The target is a protein of the HIT (histidine triad) family from the archaeon Heimdallarchaeum, and the sequence here may be just one domain of it. The site lies where a strand near the N-terminus runs beside the C-terminal helix and its short tail.

Target sequence: MGCSWCDLDNSSNYFIYTSEHFNVYLSEDQSLLGRLILVLNRHASSLSDLTSEEIQDFFSNVKIIEKTLAESFGATMFNWSCLMNNSYKEQPCFPHVHWHCRPPYAHDVSFTGQVFSDPDFAHHYNNKRKLTVSSEVQHMIITSIRTSIKNNFTIL

Starting design, a 68-residue minibinder: DEFENALFGLEEVKKGEYKLTILGKKITIPMNEEEKEKIKKFLEKLKKNPEKFLEAGYSEEEVKEIIK

Predicted starting complex, target first:
Amino acid sequence: MGCSWCDLDNSSNYFIYTSEHFNVYLSEDQSLLGRLILVLNRHASSLSDLTSEEIQDFFSNVKIIEKTLAESFGATMFNWSCLMNNSYKEQPCFPHVHWHCRPPYAHDVSFTGQVFSDPDFAHHYNNKRKLTVSSEVQHMIITSIRTSIKNNFTIL
Amino acid sequence: DEFENALFGLEEVKKGEYKLTILGKKITIPMNEEEKEKIKKFLEKLKKNPEKFLEAGYSEEEVKEIIK
């Protein structure tokens, strides 16, 4: 097999949770605090190949994720994109449907004593800007997201 | 009860990971024993009191299906 997305599983240090049709991982790049990736559980090379059930599950994840990131970190808005570019950088290529969730912030966010700033808010992303966090901070981000998700199932 | 089981559930799929089902929607997420017990009690409460779903953020359409 040549598809790295197909090989990614729940043992990843980036893993957050699995829905019926997507595995959800924290992005290595935390220039936008809480940025994450939804990866389709089966190999499909284009959005047009998704089943109705997969499409519905994607939007169920949108509701969960947007509420969670707003509550955990104060995210101002959400940009969702299925960007396939990296799958085509090597030959042979194995494109696999995945969605980025980028949560821009209109304000600075303090998390674990570290301040996260979004100087490009409401503008085009700076492709050169990347923020890698320590494994401890990464774990804290994931834990905060997981806790918020679990709490939202028990709102009462 | 088969109807209720299809709509609600909490199942350990491997050590420390649970499949949570609410209204047929499923996620699998790590949780500890305290979180598991809290969610279990919440699911039991929802099964007994369907009107509480509106307070938990479910739509009127979803509650109507539950009460039906």
């Amino acid at each position: 097999m040549g598809c790295s997305w197909c090989d990614l599983d729940n043992s990843s240090n980036y893993f957050i949770y699995t829905s019926e049709h997507f595995n959800v991982y924290l992005s290595e790049d935390q220039s936008l605090l809480g940025r994450l990736i939804l990866v389709l559980n089966r190999h499909a090379s284009s959005l047009s190949d998704l089943t109705s059930e997969e499409i519905q599950d994607f939007f169920s994840n949108v509701k969960i994720i947007e509420k969670t990131l707003a509550e955990s970190f104060g995210a101002t808005m959400f940009n969702w994109s299925c960007l396939m570019n990296n799958s085509y950088k090597e030959q042979p290529c194995f494109p696999h449907v995945h969605w980025h969730c980028r949560p821009p912030y209109a304000h600075d966010v303090s998390f674990t004593g570290q301040v996260f700033s979004d100087p490009d808010f409401a503008h085009h992303y700076n492709n050169k800007r990347k923020l890698t966090v320590s494994s401890e901070v990464q774990h804290m981000i994931i834990t905060s997201i997981r806790t918020s998700i679990k709490n939202n199932f028990t709102i009462l | 009860d088969e109807f209720e089981n299809a709509l609600f559930g909490l199942e350990e799929v491997k050590k420390g990971e649970y499949k949570l089902t609410i209204l047929g929607k499923k996620i699998t997420i790590p949780m500890n024993e305290e979180e598991k017990e809290k969610i279990k009690k919440f699911l039991e409460k929802l099964k007994k009191n369907p009107e509480k779903f509106l307070e938990a953020g479910y739509s009127e359409e979803e509650v109507k299906e539950i009460i039906k």

All structures and outcomes here are computed, and none has been checked by experiment.

The binder begins with its third strand hydrogen-bonded to the target's strand, backbone to backbone, through binder T28 and target T18. Its second strand and two helices meet the target's C-terminal region. Each variant is made from the best design so far, called the template, and compared with it. Changes always refer to binder residues.

## Variant 1: position 20

L20→H alters the binder's second strand, where leucine rests against target F153. The change is predicted to weaken binding greatly, and no reliable placement on the target emerges. Histidine is flatter and more polar than leucine, so it probably makes a poor substitute in a nonpolar contact. The starting design remains the template.

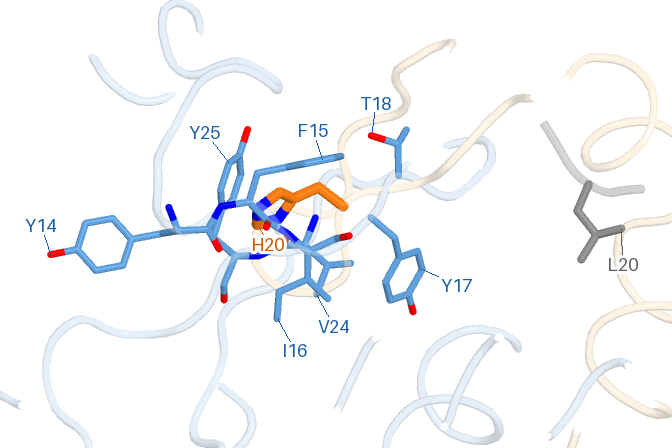
L20→H with target residues including F15, I16, Y17 and T18; in the close-ups, the old side chain is gray, the new one orange and the target blue. Throughout, dashed lines are the polar contacts of just the one model drawn; only those that persist from model to model count as bonds in the text.

## Variant 2: positions 29, 42 and 56

This variant combines I29→T, F42→M and A56→S. I29, on the third strand, sits among target Y17, R146, I149 and K150. F42, in the first helix, touches target F153, T154 and L156, and A56, in the second, also touches L156.

Predicted binding falls sharply, leaving the complex too uncertain to read contacts from. Threonine's smaller, more polar side chain may underfill the space at 29, though the three effects cannot be separated. None is kept.

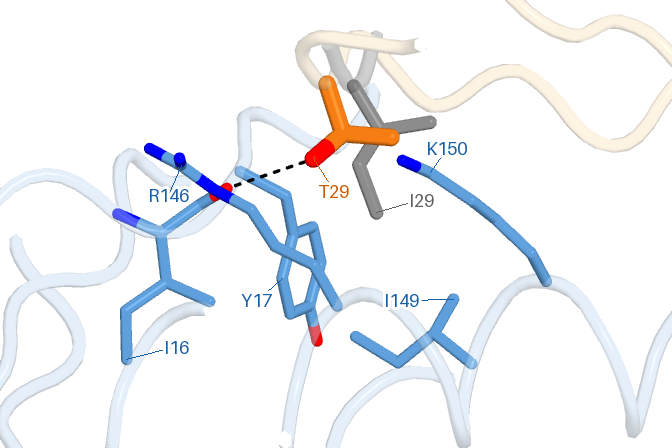
I29→T with target I16, Y17, R146, I149 and K150.

## Variant 3: positions 29, 35 and 42

I29→E and F42→K put charges at two of those nonpolar contacts. They come with E35→N in the first helix, where glutamate forms a salt bridge with target K150.

The set is predicted to weaken binding severely and is dropped, with no dependable bound structure. Target R146 and K150 might seem to invite an acid at 29, but Y17 and I149 also line this spot, and burying a charge is costly. The neutral residue at 35 may contribute too.

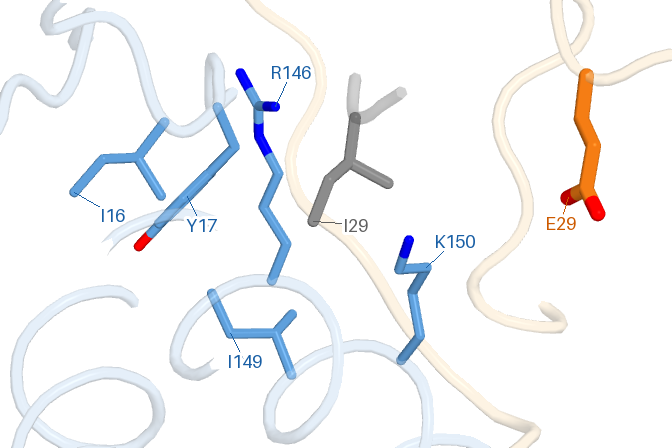
I29→E among target I16, Y17, R146, I149 and K150.

## Variant 4: positions 31, 39 and 42

The changes are M31→E, I39→V and F42→I. M31, in the loop after the third strand, lies against target K150. I39, in the first helix, touches target K150 and T154, while F42 covers F153, T154 and L156.

Binding is expected to be much weaker, and the binder's position becomes uncertain. Each change removes nonpolar surface, which plausibly loosens the fit around the target's helix. The template stands.

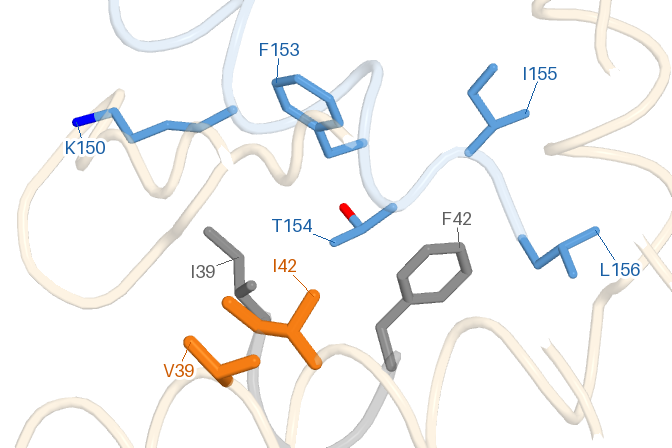
F42→I and I39→V with target K150, F153, T154, I155 and L156.

## Variant 5: positions 14, 17 and 56

K14→M, E17→N and A56→V act at the edges of the site. K14, on the first strand, grazes target N10; E17, on the second, brushes target N10 and F15; A56 touches target L156.

Together they are predicted to weaken binding, and they are discarded. No trustworthy complex results, and such light original contacts do little to explain the loss.

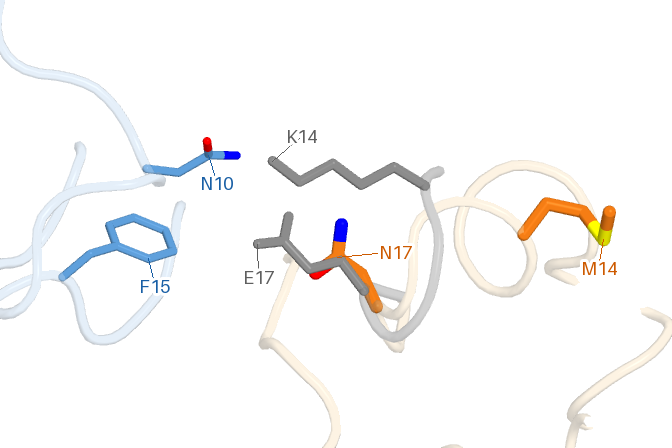
E17→N and K14→M near target N10 and F15.

## Variant 6: positions 6, 17 and 22

Here A6→G joins E17→F and I22→L. A6 is a loop residue with no lasting target contact, E17 only skims target N10 and F15, and I22, on the second strand, meets target F153.

The combination is predicted to strengthen binding and becomes the template. F17 now lies against target N10 and F15, and binder K14 gains a hydrogen bond to N10. L22 keeps the F153 contact, while G6 stays clear of the target. An aromatic ring offers target F15 a broader nonpolar surface than glutamate does, a plausible but unisolated source of the gain.

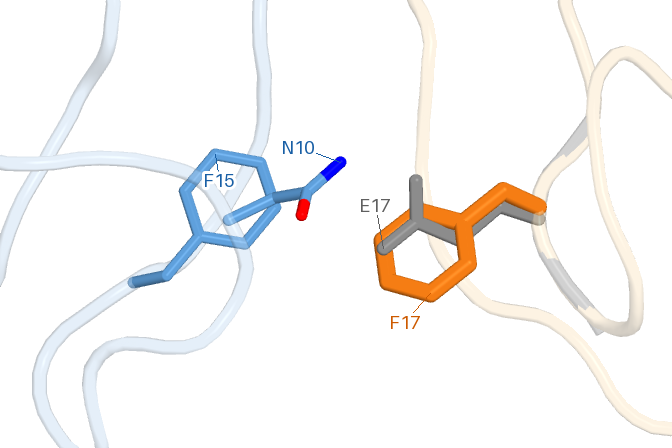
E17→F beside target N10 and F15.

## Variant 7: positions 29, 35 and 42

I29→E is now paired with E35→K and F42→L. In this template, I29 still sits among target Y17, R146, I149 and K150, E35 pairs with K150, and F42 touches T154 and L156.

The prediction is a large loss of binding, without a credible docked arrangement. As well as risking a buried acid at 29, the variant puts a positive charge where it could repel target K150. The changes are not carried forward.

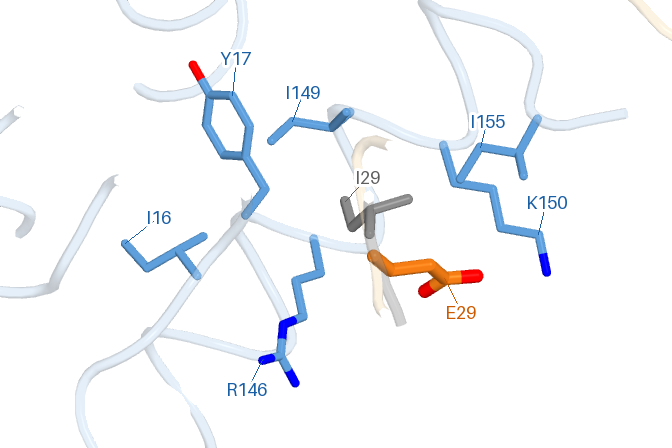
I29→E surrounded by target I16, Y17, R146, I149, K150 and I155.

## Variant 8: position 35

E35→L alone replaces the glutamate that lies along target K150 and forms a salt bridge with it. This is predicted to weaken binding greatly, and no reliable complex remains. Leucine could touch the lysine's carbon chain but cannot balance its charge. The salt bridge therefore appears important, consistent with the earlier variants carrying asparagine or lysine here. E35 stays.

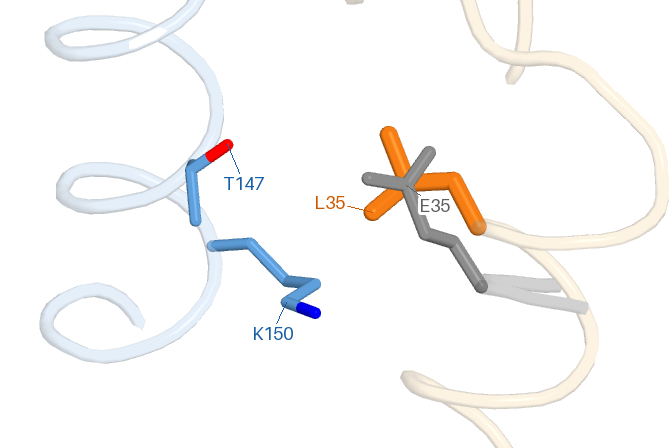
E35→L near target T147 and K150.

## Variant 9: positions 17, 27 and 42

This variant carries F17→I, I27→F and F42→T. F17 contacts target N10 and F15, I27 on the third strand contacts target Y17 and S19, and F42 contacts target T154 and L156.

Predicted binding is essentially unchanged, so the template stays. I17 only grazes N10, whereas F27 extends its reach to target I64 and F153, and T42 keeps both neighbors. Binder K26 gains a hydrogen bond involving backbone with target E20, and binder M31 loses target K150. Gains and losses may cancel, but a ring at 42 is evidently dispensable in this setting.

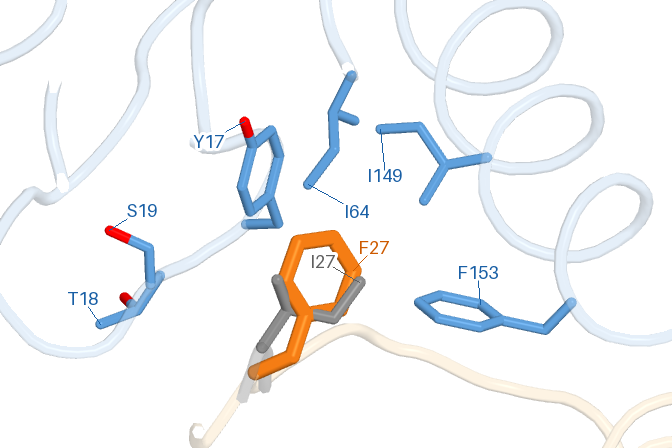
I27→F with target Y17, T18, S19, I64, I149 and F153.

## Variant 10: position 22

L22→K puts a long, charged side chain where leucine touches target F153. The change is predicted to strengthen binding, and this variant is the new template.

K22 retains the F153 contact and hydrogen-bonds to the backbone of target N152 and I155. Binder L43 also comes against F153. Lysine probably suits this spot because its carbon chain can lie along the ring while its amino group reaches carbonyl oxygens at the end of the target's helix.

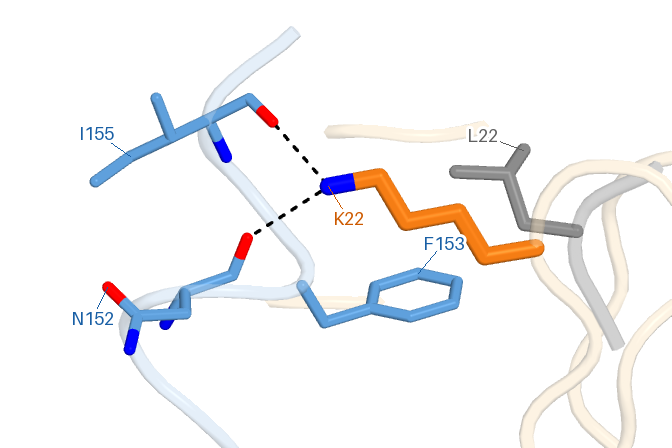
L22→K with target N152, F153 and I155.

## Variant 11: positions 27, 30 and 46

I27→S and P30→E alter the third strand, and L46→W the first helix. I27 touches target Y17 and S19. P30 rests on target F15 and R146, and its backbone hydrogen-bonds to K150. L46 meets target L156.

A steep drop in binding is predicted, with the bound arrangement unresolved. Serine gives up nonpolar surface, glutamate lacks proline's rigidity, and tryptophan may crowd the target's tail. Any of these could be responsible, and none is retained.

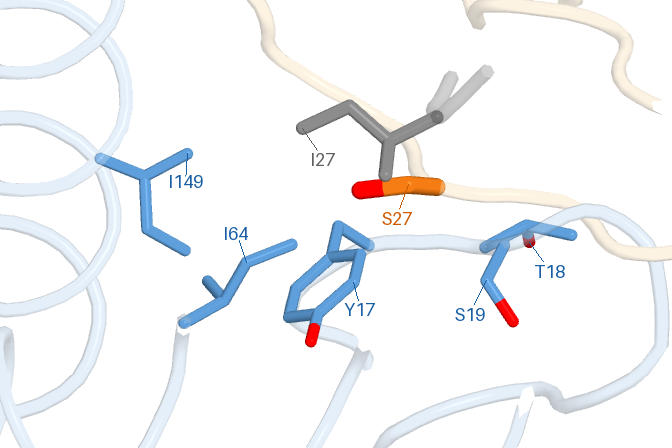
I27→S with target Y17, T18, S19, I64 and I149.

## Variant 12: position 25

K25→E reverses a charge on the third strand, where lysine has only a glancing contact with target S60. The change is predicted to leave binding about the same. E25 forms a hydrogen bond to S60, but such a bond at an interface's edge may merely replace one to water. The template keeps K25.

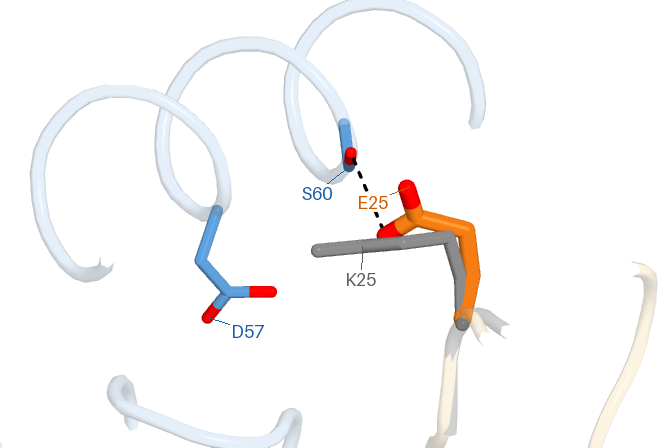
K25→E near target D57 and S60.

## Variant 13: position 40

K40→L changes a first-helix residue that has no persistent contact with the target. Computed binding hardly moves. Leucine makes no steady contact either, so its added hydrophobicity presumably has nothing on the target to work against. The change is not adopted.

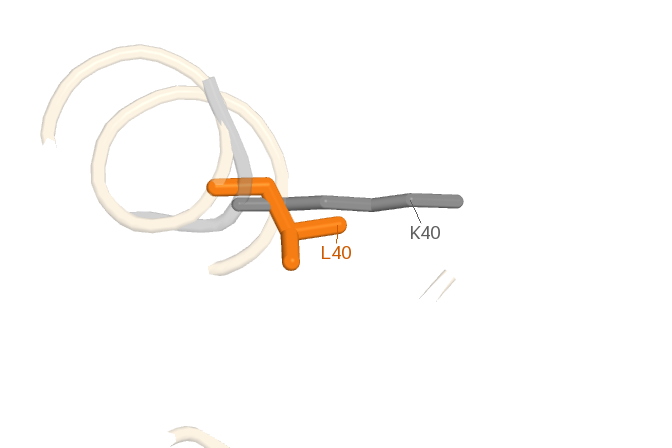
K40→L, with no target residue close enough to be drawn.

## Variant 14: positions 9, 43 and 53

G9→S, L43→H and F53→Y each add polarity. G9, on the first strand, brushes target F153; L43, in the first helix, rests against it; F53, in the second helix, touches target L156.

These changes are predicted to weaken binding substantially and are set aside. Neither S9 nor H43 holds a steady target contact, although Y53 still meets L156. Binder I27 gains target F153, and binder K26 loses target E20. Poorer nonpolar packing around F153 is one possible cause.

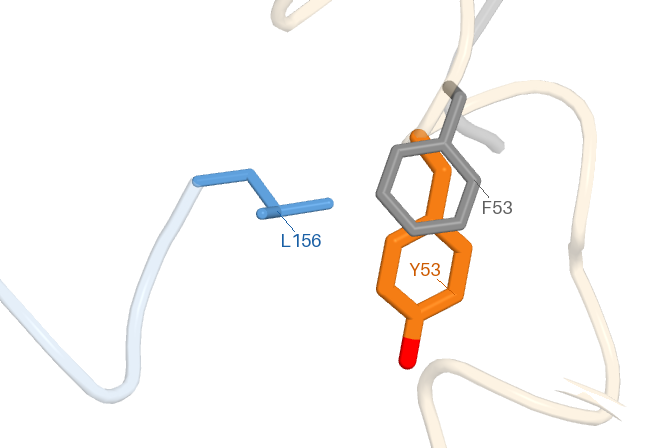
F53→Y beside target L156.

## Variant 15: positions 20, 43 and 53

The changes are L20→I, L43→R and F53→M. Both leucines touch target F153, and F53 touches target L156.

Binding is predicted to be far weaker, so the template holds. I20 keeps its contact, but R43 and M53 lose theirs. Binder F42 gains target I155, while K14 loses its hydrogen bond to target N10, and I39 and A56 lose target F153 and L156, respectively. As in the previous variant, a polar residue at 43 accompanies the loss, suggesting that the position needs a hydrophobic side chain.

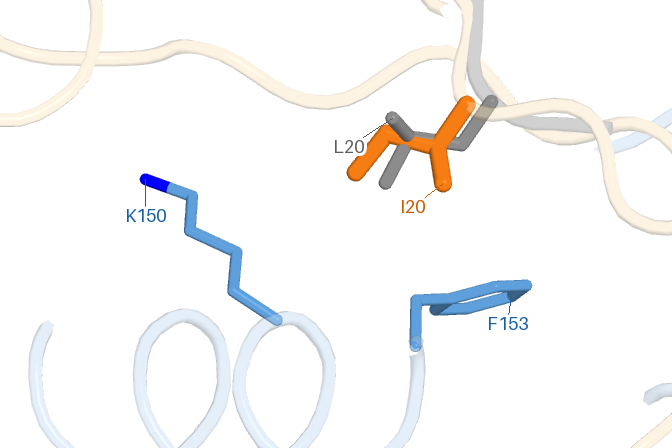
L20→I with target K150 and F153.

## Variant 16: positions 6, 42 and 46

G6→S comes with F42→T and L46→N. G6 has no steady target contact, F42 touches target F153, T154 and L156, and L46 touches L156.

The trio is predicted to strengthen binding, and all three changes enter the template. S6 remains off the target and T42 touches only T154. N46 keeps L156 and adds a hydrogen bond to the backbone of T154. Target F153 exchanges binder I39 and L43 for K25 and I27, binder L20 gains target K150, and binder A56 loses target L156. The smaller threonine may let asparagine reach the target's backbone, though no variant isolates either change.

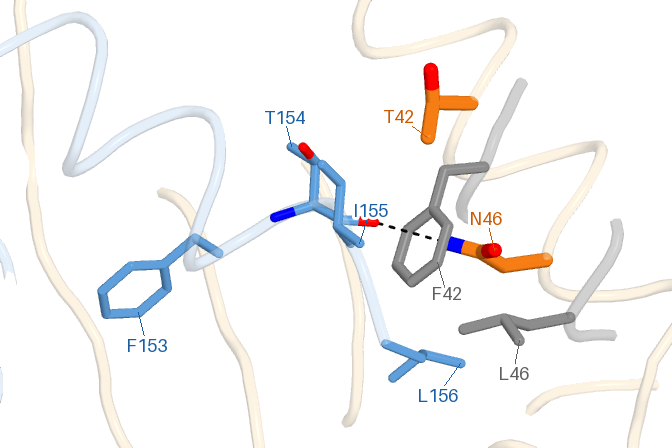
F42→T and L46→N with target F153, T154, I155 and L156.

## Variant 17: positions 20, 25 and 46

This variant introduces L20→Y, K25→N and N46→V. L20 touches target K150 and F153, K25 touches F153, and N46 contacts target L156 and bonds to the T154 backbone.

The result is a large predicted weakening, and the template is unchanged. Y20 touches F153 and bonds to its backbone, N25 bonds to target S60, and binder K26 pairs backbones with target E20. However, V46 retains only the L156 contact, binder K22 loses its bond to target N152, and P30 and I39 lose target F15 and K150, respectively. The new hydrogen bonds apparently cannot repay the disrupted fit.

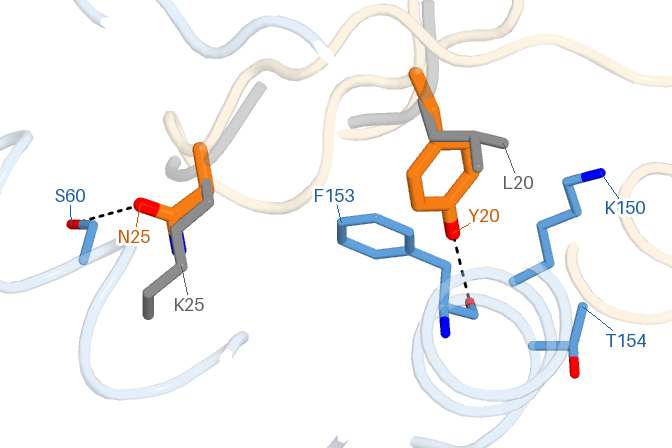
L20→Y and K25→N with target S60, K150, F153 and T154.

## Variant 18: positions 22, 30 and 46

K22→I, P30→I and N46→F place hydrophobic side chains at three contacts. K22 touches target F153 and bonds to the backbone of N152 and I155. P30 touches target F15 and R146, with a backbone bond to K150. N46 meets target L156 and bonds to the T154 backbone.

Predicted binding weakens drastically, and no convincing complex is found. Neither isoleucine at 22 nor phenylalanine at 46 can donate a side-chain hydrogen bond, and losing proline may alter the strand's shape. These changes are dropped.

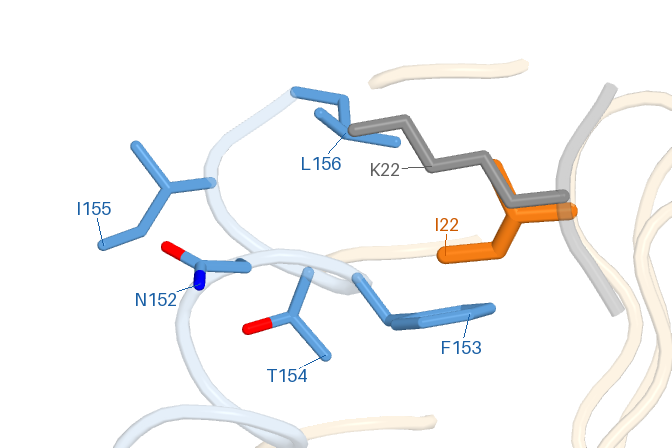
K22→I with target N152, F153, T154, I155 and L156.

## What the target wants

The best design is variant 16, which differs from the start by A6→S, E17→F, I22→K, F42→T and L46→N. It is predicted to bind far more strongly than the starting design, with a confidently modelled interface.

Final sequence: DEFENSLFGLEEVKKGFYKLTKLGKKITIPMNEEEKEKIKKTLEKNKKNPEKFLEAGYSEEEVKEIIK

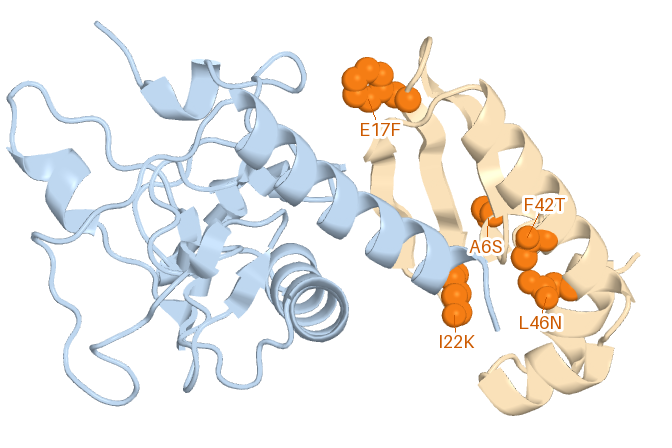
The whole final complex, with the target pale blue, the binder pale orange and side chains that differ from the start as orange spheres.

The predictions favor a binder strand paired with target T18 through T28, flanked by nonpolar side chains. Position 27 accommodates isoleucine and apparently phenylalanine, while I29 fills the space among target Y17, R146, I149 and K150, and P30 covers F15 and R146. Around the target's C-terminal region, they favor L20 against F153, hydrophobic residues at 39 and 43, and F53 against L156. F17 near target N10 belongs to a favorable set too. Apart from L20, these preferences rest on contacts and combined changes.

The favored polar groups have specific partners. Single changes support glutamate at 35 for target K150 and lysine at 22 for the backbone of N152 and I155. With less certainty, a small threonine at 42 and an asparagine at 46 suit target T154.

The predictions argue against removing the acid at 35, putting histidine at 20, or making 27, 29 or 43 polar. They show little return from an extra hydrogen bond to target S60, or from added hydrophobicity at a position such as 40 that does not reach the target.